# Shaping a minibinder against a dehydratase subunit

The target is a putative beta-hydroxyacyl-[acyl-carrier-protein] dehydratase subunit.

Target sequence: MTVPAVPVFENLVLGDIVAKVDLVLTRDDLVRYAGASGDMNPIHFNDAIAAAAGLPGVLAHGMLTAGIALQVIVDWVGDPSGVISYETRFTRPVVVDAVDGADLSIAAKIARIDSTTRTVRIDVTVMHKGQTVLGKTQAHLQFPGA

Starting binder, 66 residues: RRVKLRAVFIASGDIFSLVRIEVDSSAVEDADIFVRSTKNPDTGYWRVEVEADVPEGTRVVFELLQ

Folding the sequences together gives this model.
Amino acid sequence: MTVPAVPVFENLVLGDIVAKVDLVLTRDDLVRYAGASGDMNPIHFNDAIAAAAGLPGVLAHGMLTAGIALQVIVDWVGDPSGVISYETRFTRPVVVDAVDGADLSIAAKIARIDSTTRTVRIDVTVMHKGQTVLGKTQAHLQFPGA
Amino acid sequence: RRVKLRAVFIASGDIFSLVRIEVDSSAVEDADIFVRSTKNPDTGYWRVEVEADVPEGTRVVFELLQ
Repeated sequence: MTVPAVPVFENLVLGDIVAKVDLVLTRDDLVRYAGASGDMNPIHFNDAIAAAAGLPGVLAHGMLTAGIALQVIVDWVGDPSGVISYETRFTRPVVVDAVDGADLSIAAKIARIDSTTRTVRIDVTVMHKGQTVLGKTQAHLQFPGA
Repeated sequence: RRVKLRAVFIASGDIFSLVRIEVDSSAVEDADIFVRSTKNPDTGYWRVEVEADVPEGTRVVFELLQ
């Protein structure tokens, strides 16, 4: 089937990777996010200011990274109305190179299934240069009853 | 010598309403930041909790973005 199917609760399997995405985060992405969000802290777009602050380079906004991780879940489920909670912890900065950007590897895994309540916990791993950059990134989804 | 600064917002936006979280540049790598959004099933509004664990005296901004 080439058209994505809406997930069926009864077909979900504990431990399955339901989505896996590789992308390159760019300086343009950070500029767009700064404008859209209003978070204009110059460490996200000005190399001289990032260096003066003692940072290893221009950093992605933590909330942008968290939003990208959530989008992977939303794209998989197709309808965000079932998402009842989302949480994350910022654990490592993402340095975004002016030319090469930053490679992110994102995987969403079914970490818990509750058949009584028809709820699912999805854990998301976001990796950059072989290390996680978000901690305890979790969404809870409520599936409708039979 | 560390403090936890916390804000709670009620947002009518999508699942992960945008919150600007800014800390003094000198504390960016030392800040421990947690974000949780929970949907109110009765209203459909989101409760957005943000918490920053930072060195005492750090200036922190939490701002709900529309």

The site centres on an exposed target strand. Binder I33, V35, S37 and K39, in the third strand, form backbone hydrogen bonds with target F90, T88, Y86 and I84, respectively. Alongside, binder F16 and I21 rest against target helix residue M63, while other binder side chains reach target S37 to D39 and L55.

All structures and outcomes here are computed predictions, not measurements. Each variant is built from the best design so far, called the reference, and compared with it.

## The paired strand and its surroundings

Binder F34, in the third strand, lies against target E87 and R89. Is the F34Y variant predicted to outperform the reference in binding?

No, performance is on par. Y34 adds a hydrogen bond to target E87 but loses contact with R89, which may be an even trade.

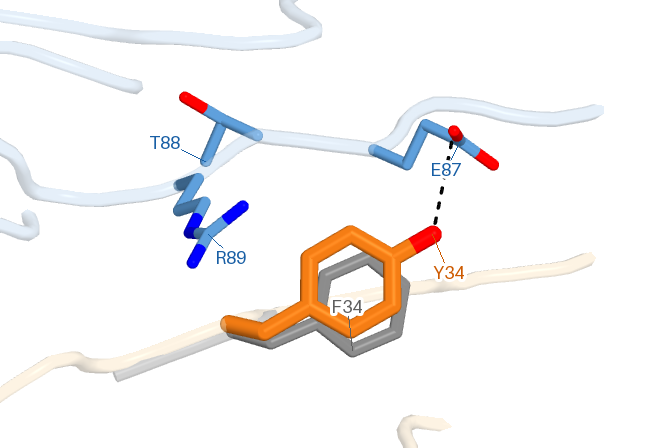
F34Y beside target E87, T88 and R89, with the old side chain gray, the new one orange and the target residues blue. Throughout, dashed lines are the polar contacts of just the one model drawn; only those that persist from model to model count as bonds in the text.

Binder D32, in the same strand, forms a salt bridge with target R89. Is D32E a predicted gain-of-affinity substitution?

No, modelled affinity is about the same. E32 finds no steady partner, and the salt bridge from binder R36 to target E87 also disappears. These charge pairs seem to contribute little.

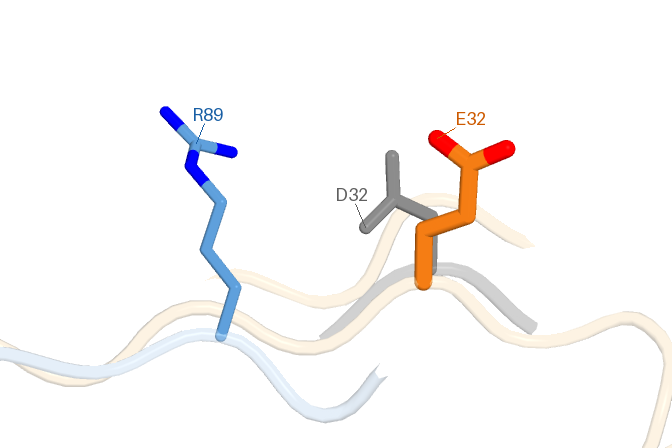
D32E beside target R89.

Binder loop residue S25 grazes target N41, I43 and A53, while binder L65, in the fifth strand, touches target S37. Should S25Q/L65Y be considered a downgrade?

No, the prediction is essentially a lateral move. Q25 settles against target I43 and Y65 stays on target S37. Both positions appear to have room for a larger polar group without rewarding it.

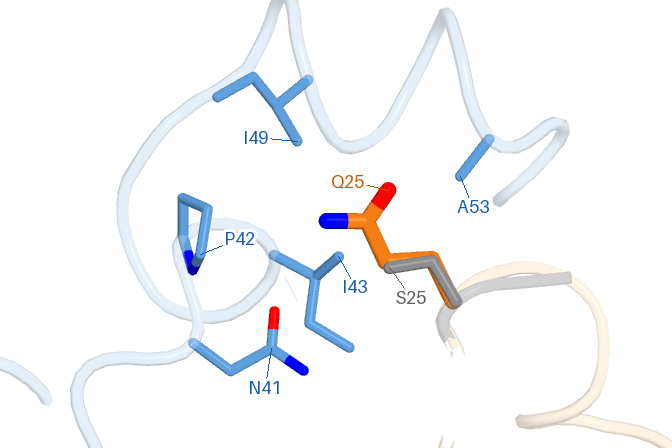
S25Q near target N41, I43 and A53.

Binder I33 meets target F90 through both backbone hydrogen bonding and packing, whereas binder S25 makes only glancing contacts. Is S25A/I33K expected to be worse at binding?

Yes, it is predicted to be far worse, and the binder can no longer be placed with confidence. Putting a charge against hydrophobic target F90 is a plausible cause, although the two changes are not separated.

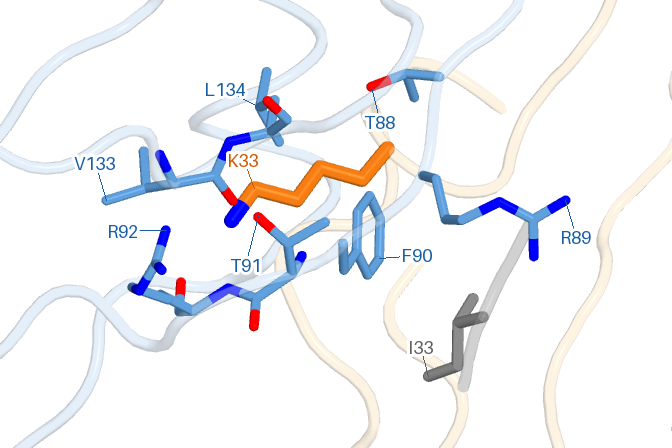
I33K laid onto the earlier design's pose, near target T88, R89 and F90.

Binder I33 and F34 together cover target F90, E87 and R89. Does I33E/F34D outperform the reference in predicted binding?

No, it underperforms by a wide margin, and no reliable bound arrangement emerges. Carboxylates are costly to strip of water, and D34 may also repel target E87. Either change, or both, could be responsible.

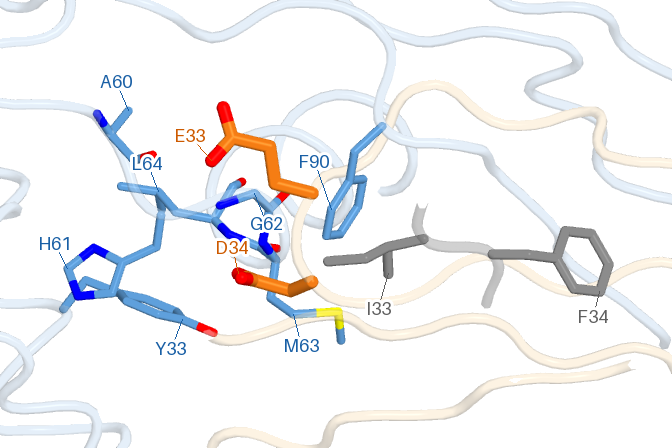
I33E/F34D laid onto the earlier design's pose, near target Y33, M63 and F90.

Binder I33 sits on target F90, and binder S37 pairs with the backbone of target Y86. Does I33F/S37W bring a computed gain in affinity?

No, predicted affinity is essentially unchanged. Both backbone pairings survive, F33 stays on target F90, and W37 reaches target M63 and Y86. Binder F16 loses target A66 and binder F34 loses target R89, perhaps offsetting the added packing.

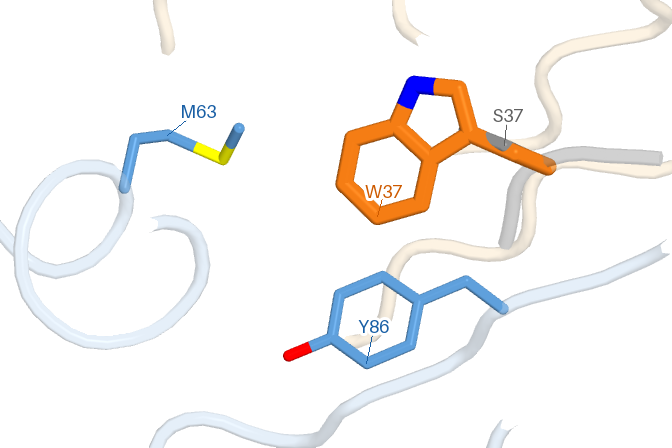
S37W beside target M63 and Y86.

Binder V19, in the second strand, only brushes target M63, while binder F34 lies on target E87 and R89. Should V19L/F34Y count as a downgrade?

No, it is a predicted upgrade and becomes the reference. L19 rests against target M63, and Y34 hydrogen-bonds to target E87 while keeping both packing contacts. Binder I21 gains target F90, although binder R36 loses its salt bridge. Since F34Y alone is neutral, the gain probably involves the longer leucine filling space near M63, by itself or together with Y34.

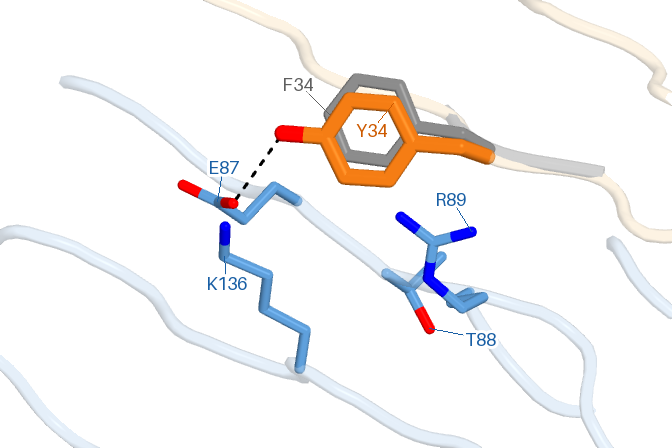
F34Y among target E87, T88, R89 and K136.

## The flanking loops and the F90 contact

Binder S25 skims target N41, I43, A53 and L55, and binder I33 still sits on target F90. Is S25P/I33V worse in modelled binding?

No, it is about equivalent. P25 touches target I43, and V33 keeps both the backbone bond and the packing with target F90. A slightly smaller hydrophobic residue seems sufficient here.

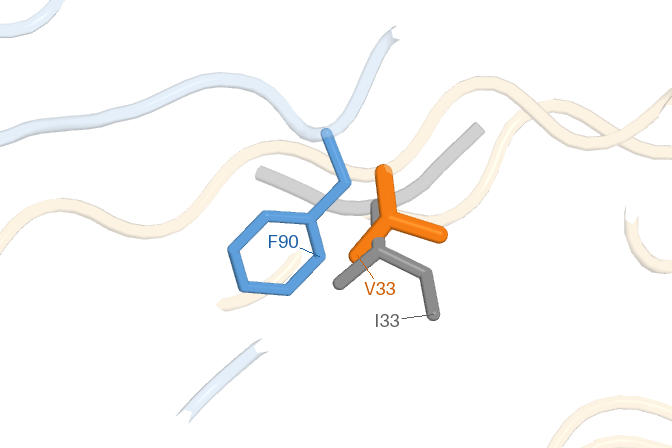
I33V beside target F90.

S25P alone alters that lightly engaged binder loop position while retaining I33. Is it expected to outperform the reference?

No, predicted performance is on par. Proline again meets target I43, to no evident benefit. This also suggests that I33V is close to neutral in the preceding pair.

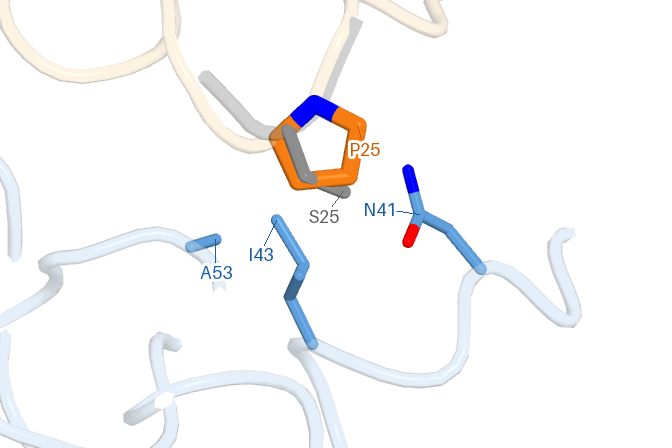
S25P near target N41, I43 and A53.

Binder R20, in the second strand, leans on target loop residue D39. Is R20N predicted to raise affinity?

No, computed affinity holds about level. N20 keeps that contact and hydrogen-bonds to the backbone of target S37. A positive charge appears unnecessary despite the acidic neighbour.

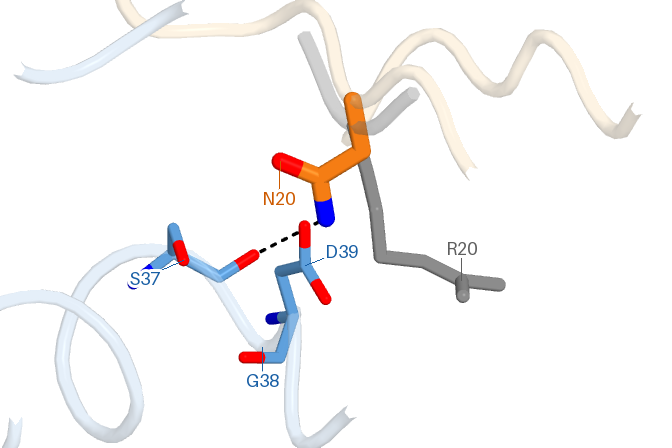
R20N beside target S37, G38 and D39.

With binder R20 on target D39 and binder I33 on target F90, should R20K/I33Y be considered a downgrade?

Yes, it is a predicted downgrade. K20 touches target G38 and D39 and bonds to the G38 backbone, while Y33 retains the F90 contacts. Binder V28 gains target L55, and target F90 exchanges binder I21 for V35. Phenylalanine is tolerated at 33 in an earlier pair, so the tyrosine hydroxyl may suit this nonpolar spot poorly, but R20K cannot be excluded.

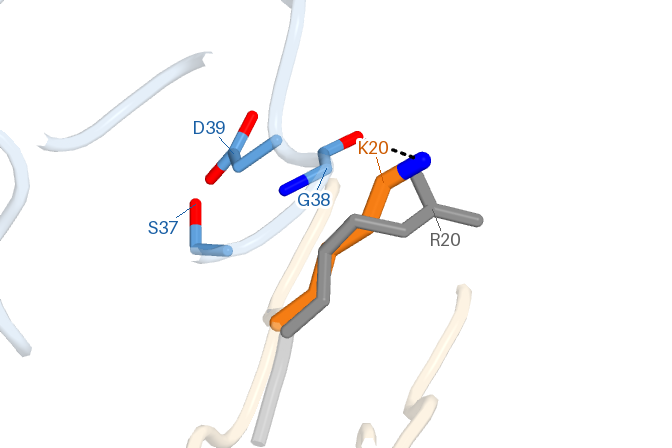
R20K beside target S37, G38 and D39.

Binder L65 rests on target S37, at the end of a helix. Is L65F predicted to be worse at binding?

No, it is roughly equivalent. The ring covers target S37 and G38, but binder F16 loses target M63, possibly cancelling any benefit.

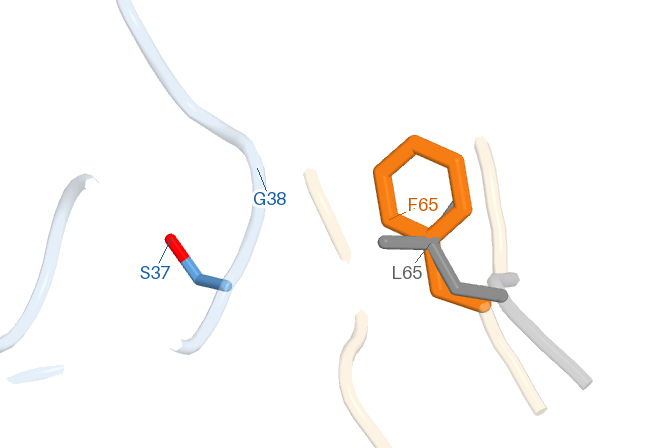
L65F beside target S37 and G38.

## Along the strand toward target I84

Binder I33 lies against target F90, and binder S37 holds target Y86 through the backbone. Does I33V/S37F improve modelled affinity?

No, it stays about the same. V33 preserves the F90 contacts, and F37 keeps its backbone bond while adding packing against target M63 and Y86. As with tryptophan, an aromatic ring seems to fit here without being needed.

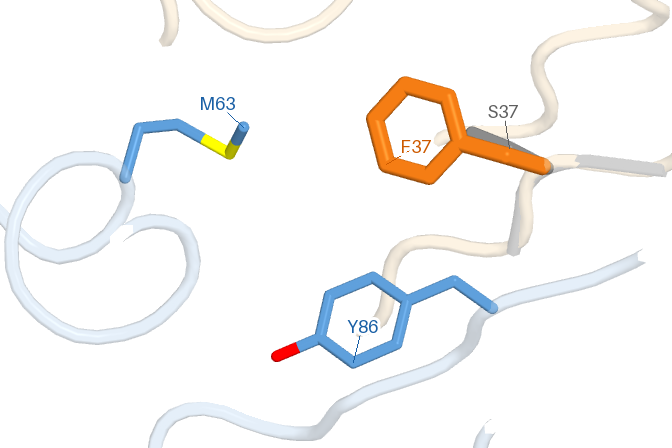
S37F beside target M63 and Y86.

Binder V35 pairs with the backbone of target T88. Would V35Y be a downgrade?

No, it is computed to be a lateral move. Y35 keeps the pairing and contacts target M63, Y86 and T88, while binder F16 gains target G67. The contacts do not explain why this brings no improvement.

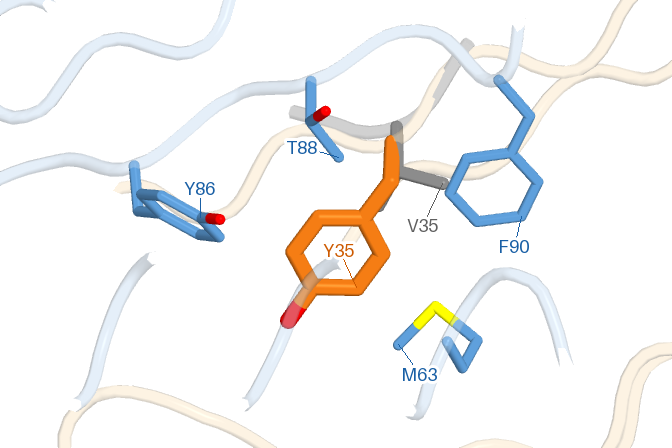
V35Y among target M63, Y86, T88 and F90.

Binder K39, at one end of the pairing, bonds to the backbone of target I84 and lies against that residue. Is K39S expected to bind less well?

Yes, predicted binding is worse. Yet S39 retains both contacts and adds a hydrogen bond to the I84 backbone, and binder F16 gains target G67. The contacts offer no clear explanation, though lysine's length or charge may matter.

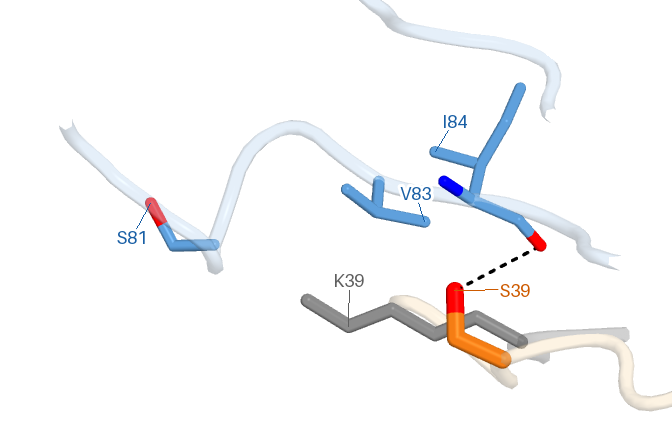
K39S near target S81, V83 and I84.

Binder R36 touches target E87 without a salt bridge in this reference. Does R36K outperform the reference in predicted binding?

No, the two are on par. K36 restores the salt bridge, while binder I21 loses target F90. Again, this charge pair does not appear decisive.

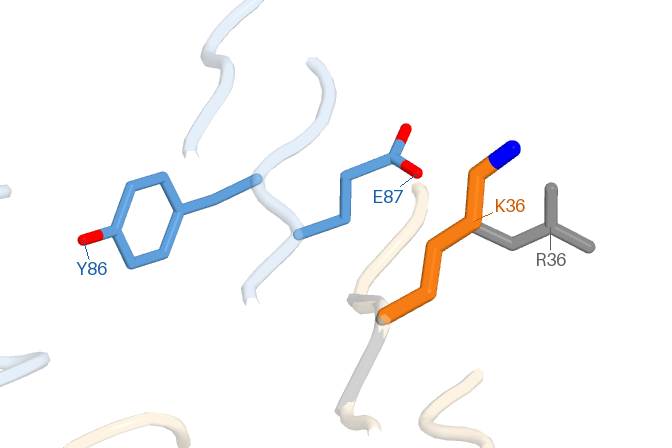
R36K beside target Y86 and E87.

## The loops around target D39 and L55

Binder R20 lies against target D39. Is R20Y a gain-of-affinity substitution in the prediction?

No, expected affinity is essentially unchanged. Y20 stays on D39, binder L65 gains target G38, and binder E22 no longer holds its negative charge close to D39. Easing that repulsion brings no clear benefit, and position 20 seems permissive.

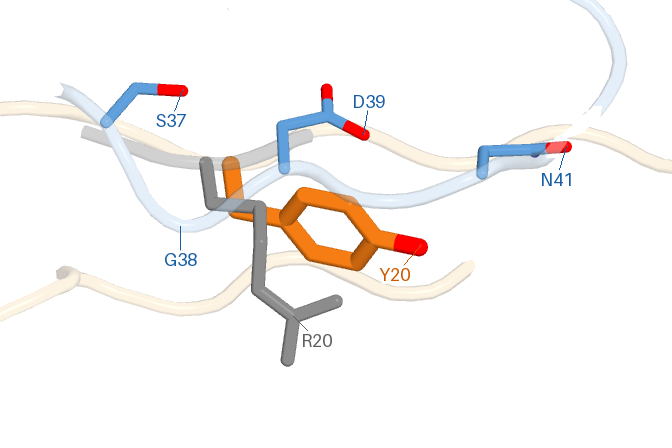
R20Y near target S37, G38, D39 and N41.

Binder loop residue E29 rests against target L55. Should E29L be considered a downgrade?

No, it is a predicted upgrade and is carried forward. L29 contacts both target L55 and P93. Binder S25 also gains a hydrogen bond to target N41, and binder W46 reaches target S85. Leucine probably suits the nonpolar surface of L55 and P93 better than a carboxylate that prefers water.

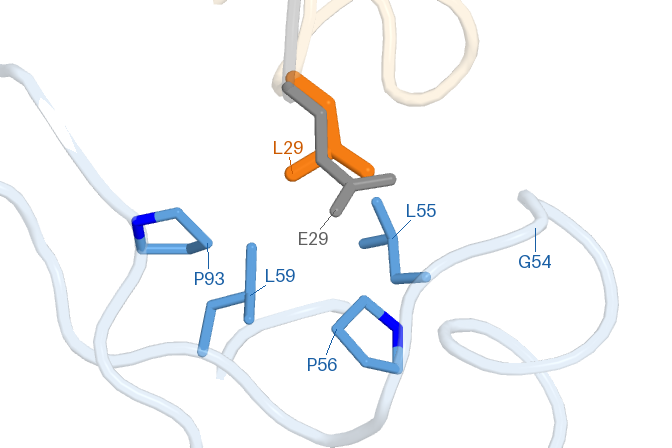
E29L among target G54, L55, P56, L59 and P93.

## The whole interface

The best design overall carries V19L/E29L/F34Y. It is predicted to bind better than the starting design, and its interface is modelled with confidence.

Final binder sequence: RRVKLRAVFIASGDIFSLLRIEVDSSAVLDADIYVRSTKNPDTGYWRVEVEADVPEGTRVVFELLQ

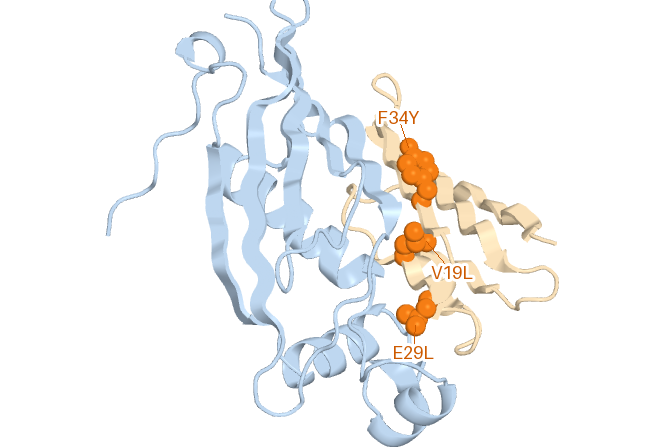
The whole final complex, with the target pale blue, the binder pale orange and the side chains changed by V19L/E29L/F34Y as orange spheres.

The predictions favor a binder that pairs its backbone at positions 33, 35, 37 and 39 with the target strand from I84 to F90, supported by hydrophobic packing. In the final design, binder I21 touches target M63 and F90, binder I15 and F16 cover target Y86, L70 and V74, and binder W46 lies along target V83 to S85.

The clearest preference is for leucine at binder 29, facing target L55 and P93. Leucine at binder 19, against target M63, is favored in combination with tyrosine at 34, which hydrogen-bonds to target E87.

Binder 33 is best kept nonpolar. Variants with isoleucine, valine or phenylalanine hold their ground, the one with tyrosine is worse, and those with lysine or glutamate are far worse, although each of these replacements comes with a second change. The predictions also favor keeping lysine over serine at binder 39.

Extra bulk at binder 35, 37 or 65 is tolerated without reward, and the salt bridges from 32 and 36 appear dispensable. Overall, the predictions favor an intact strand pairing, with moderately sized hydrophobic side chains on the neighbouring nonpolar patches and no charge placed against target F90.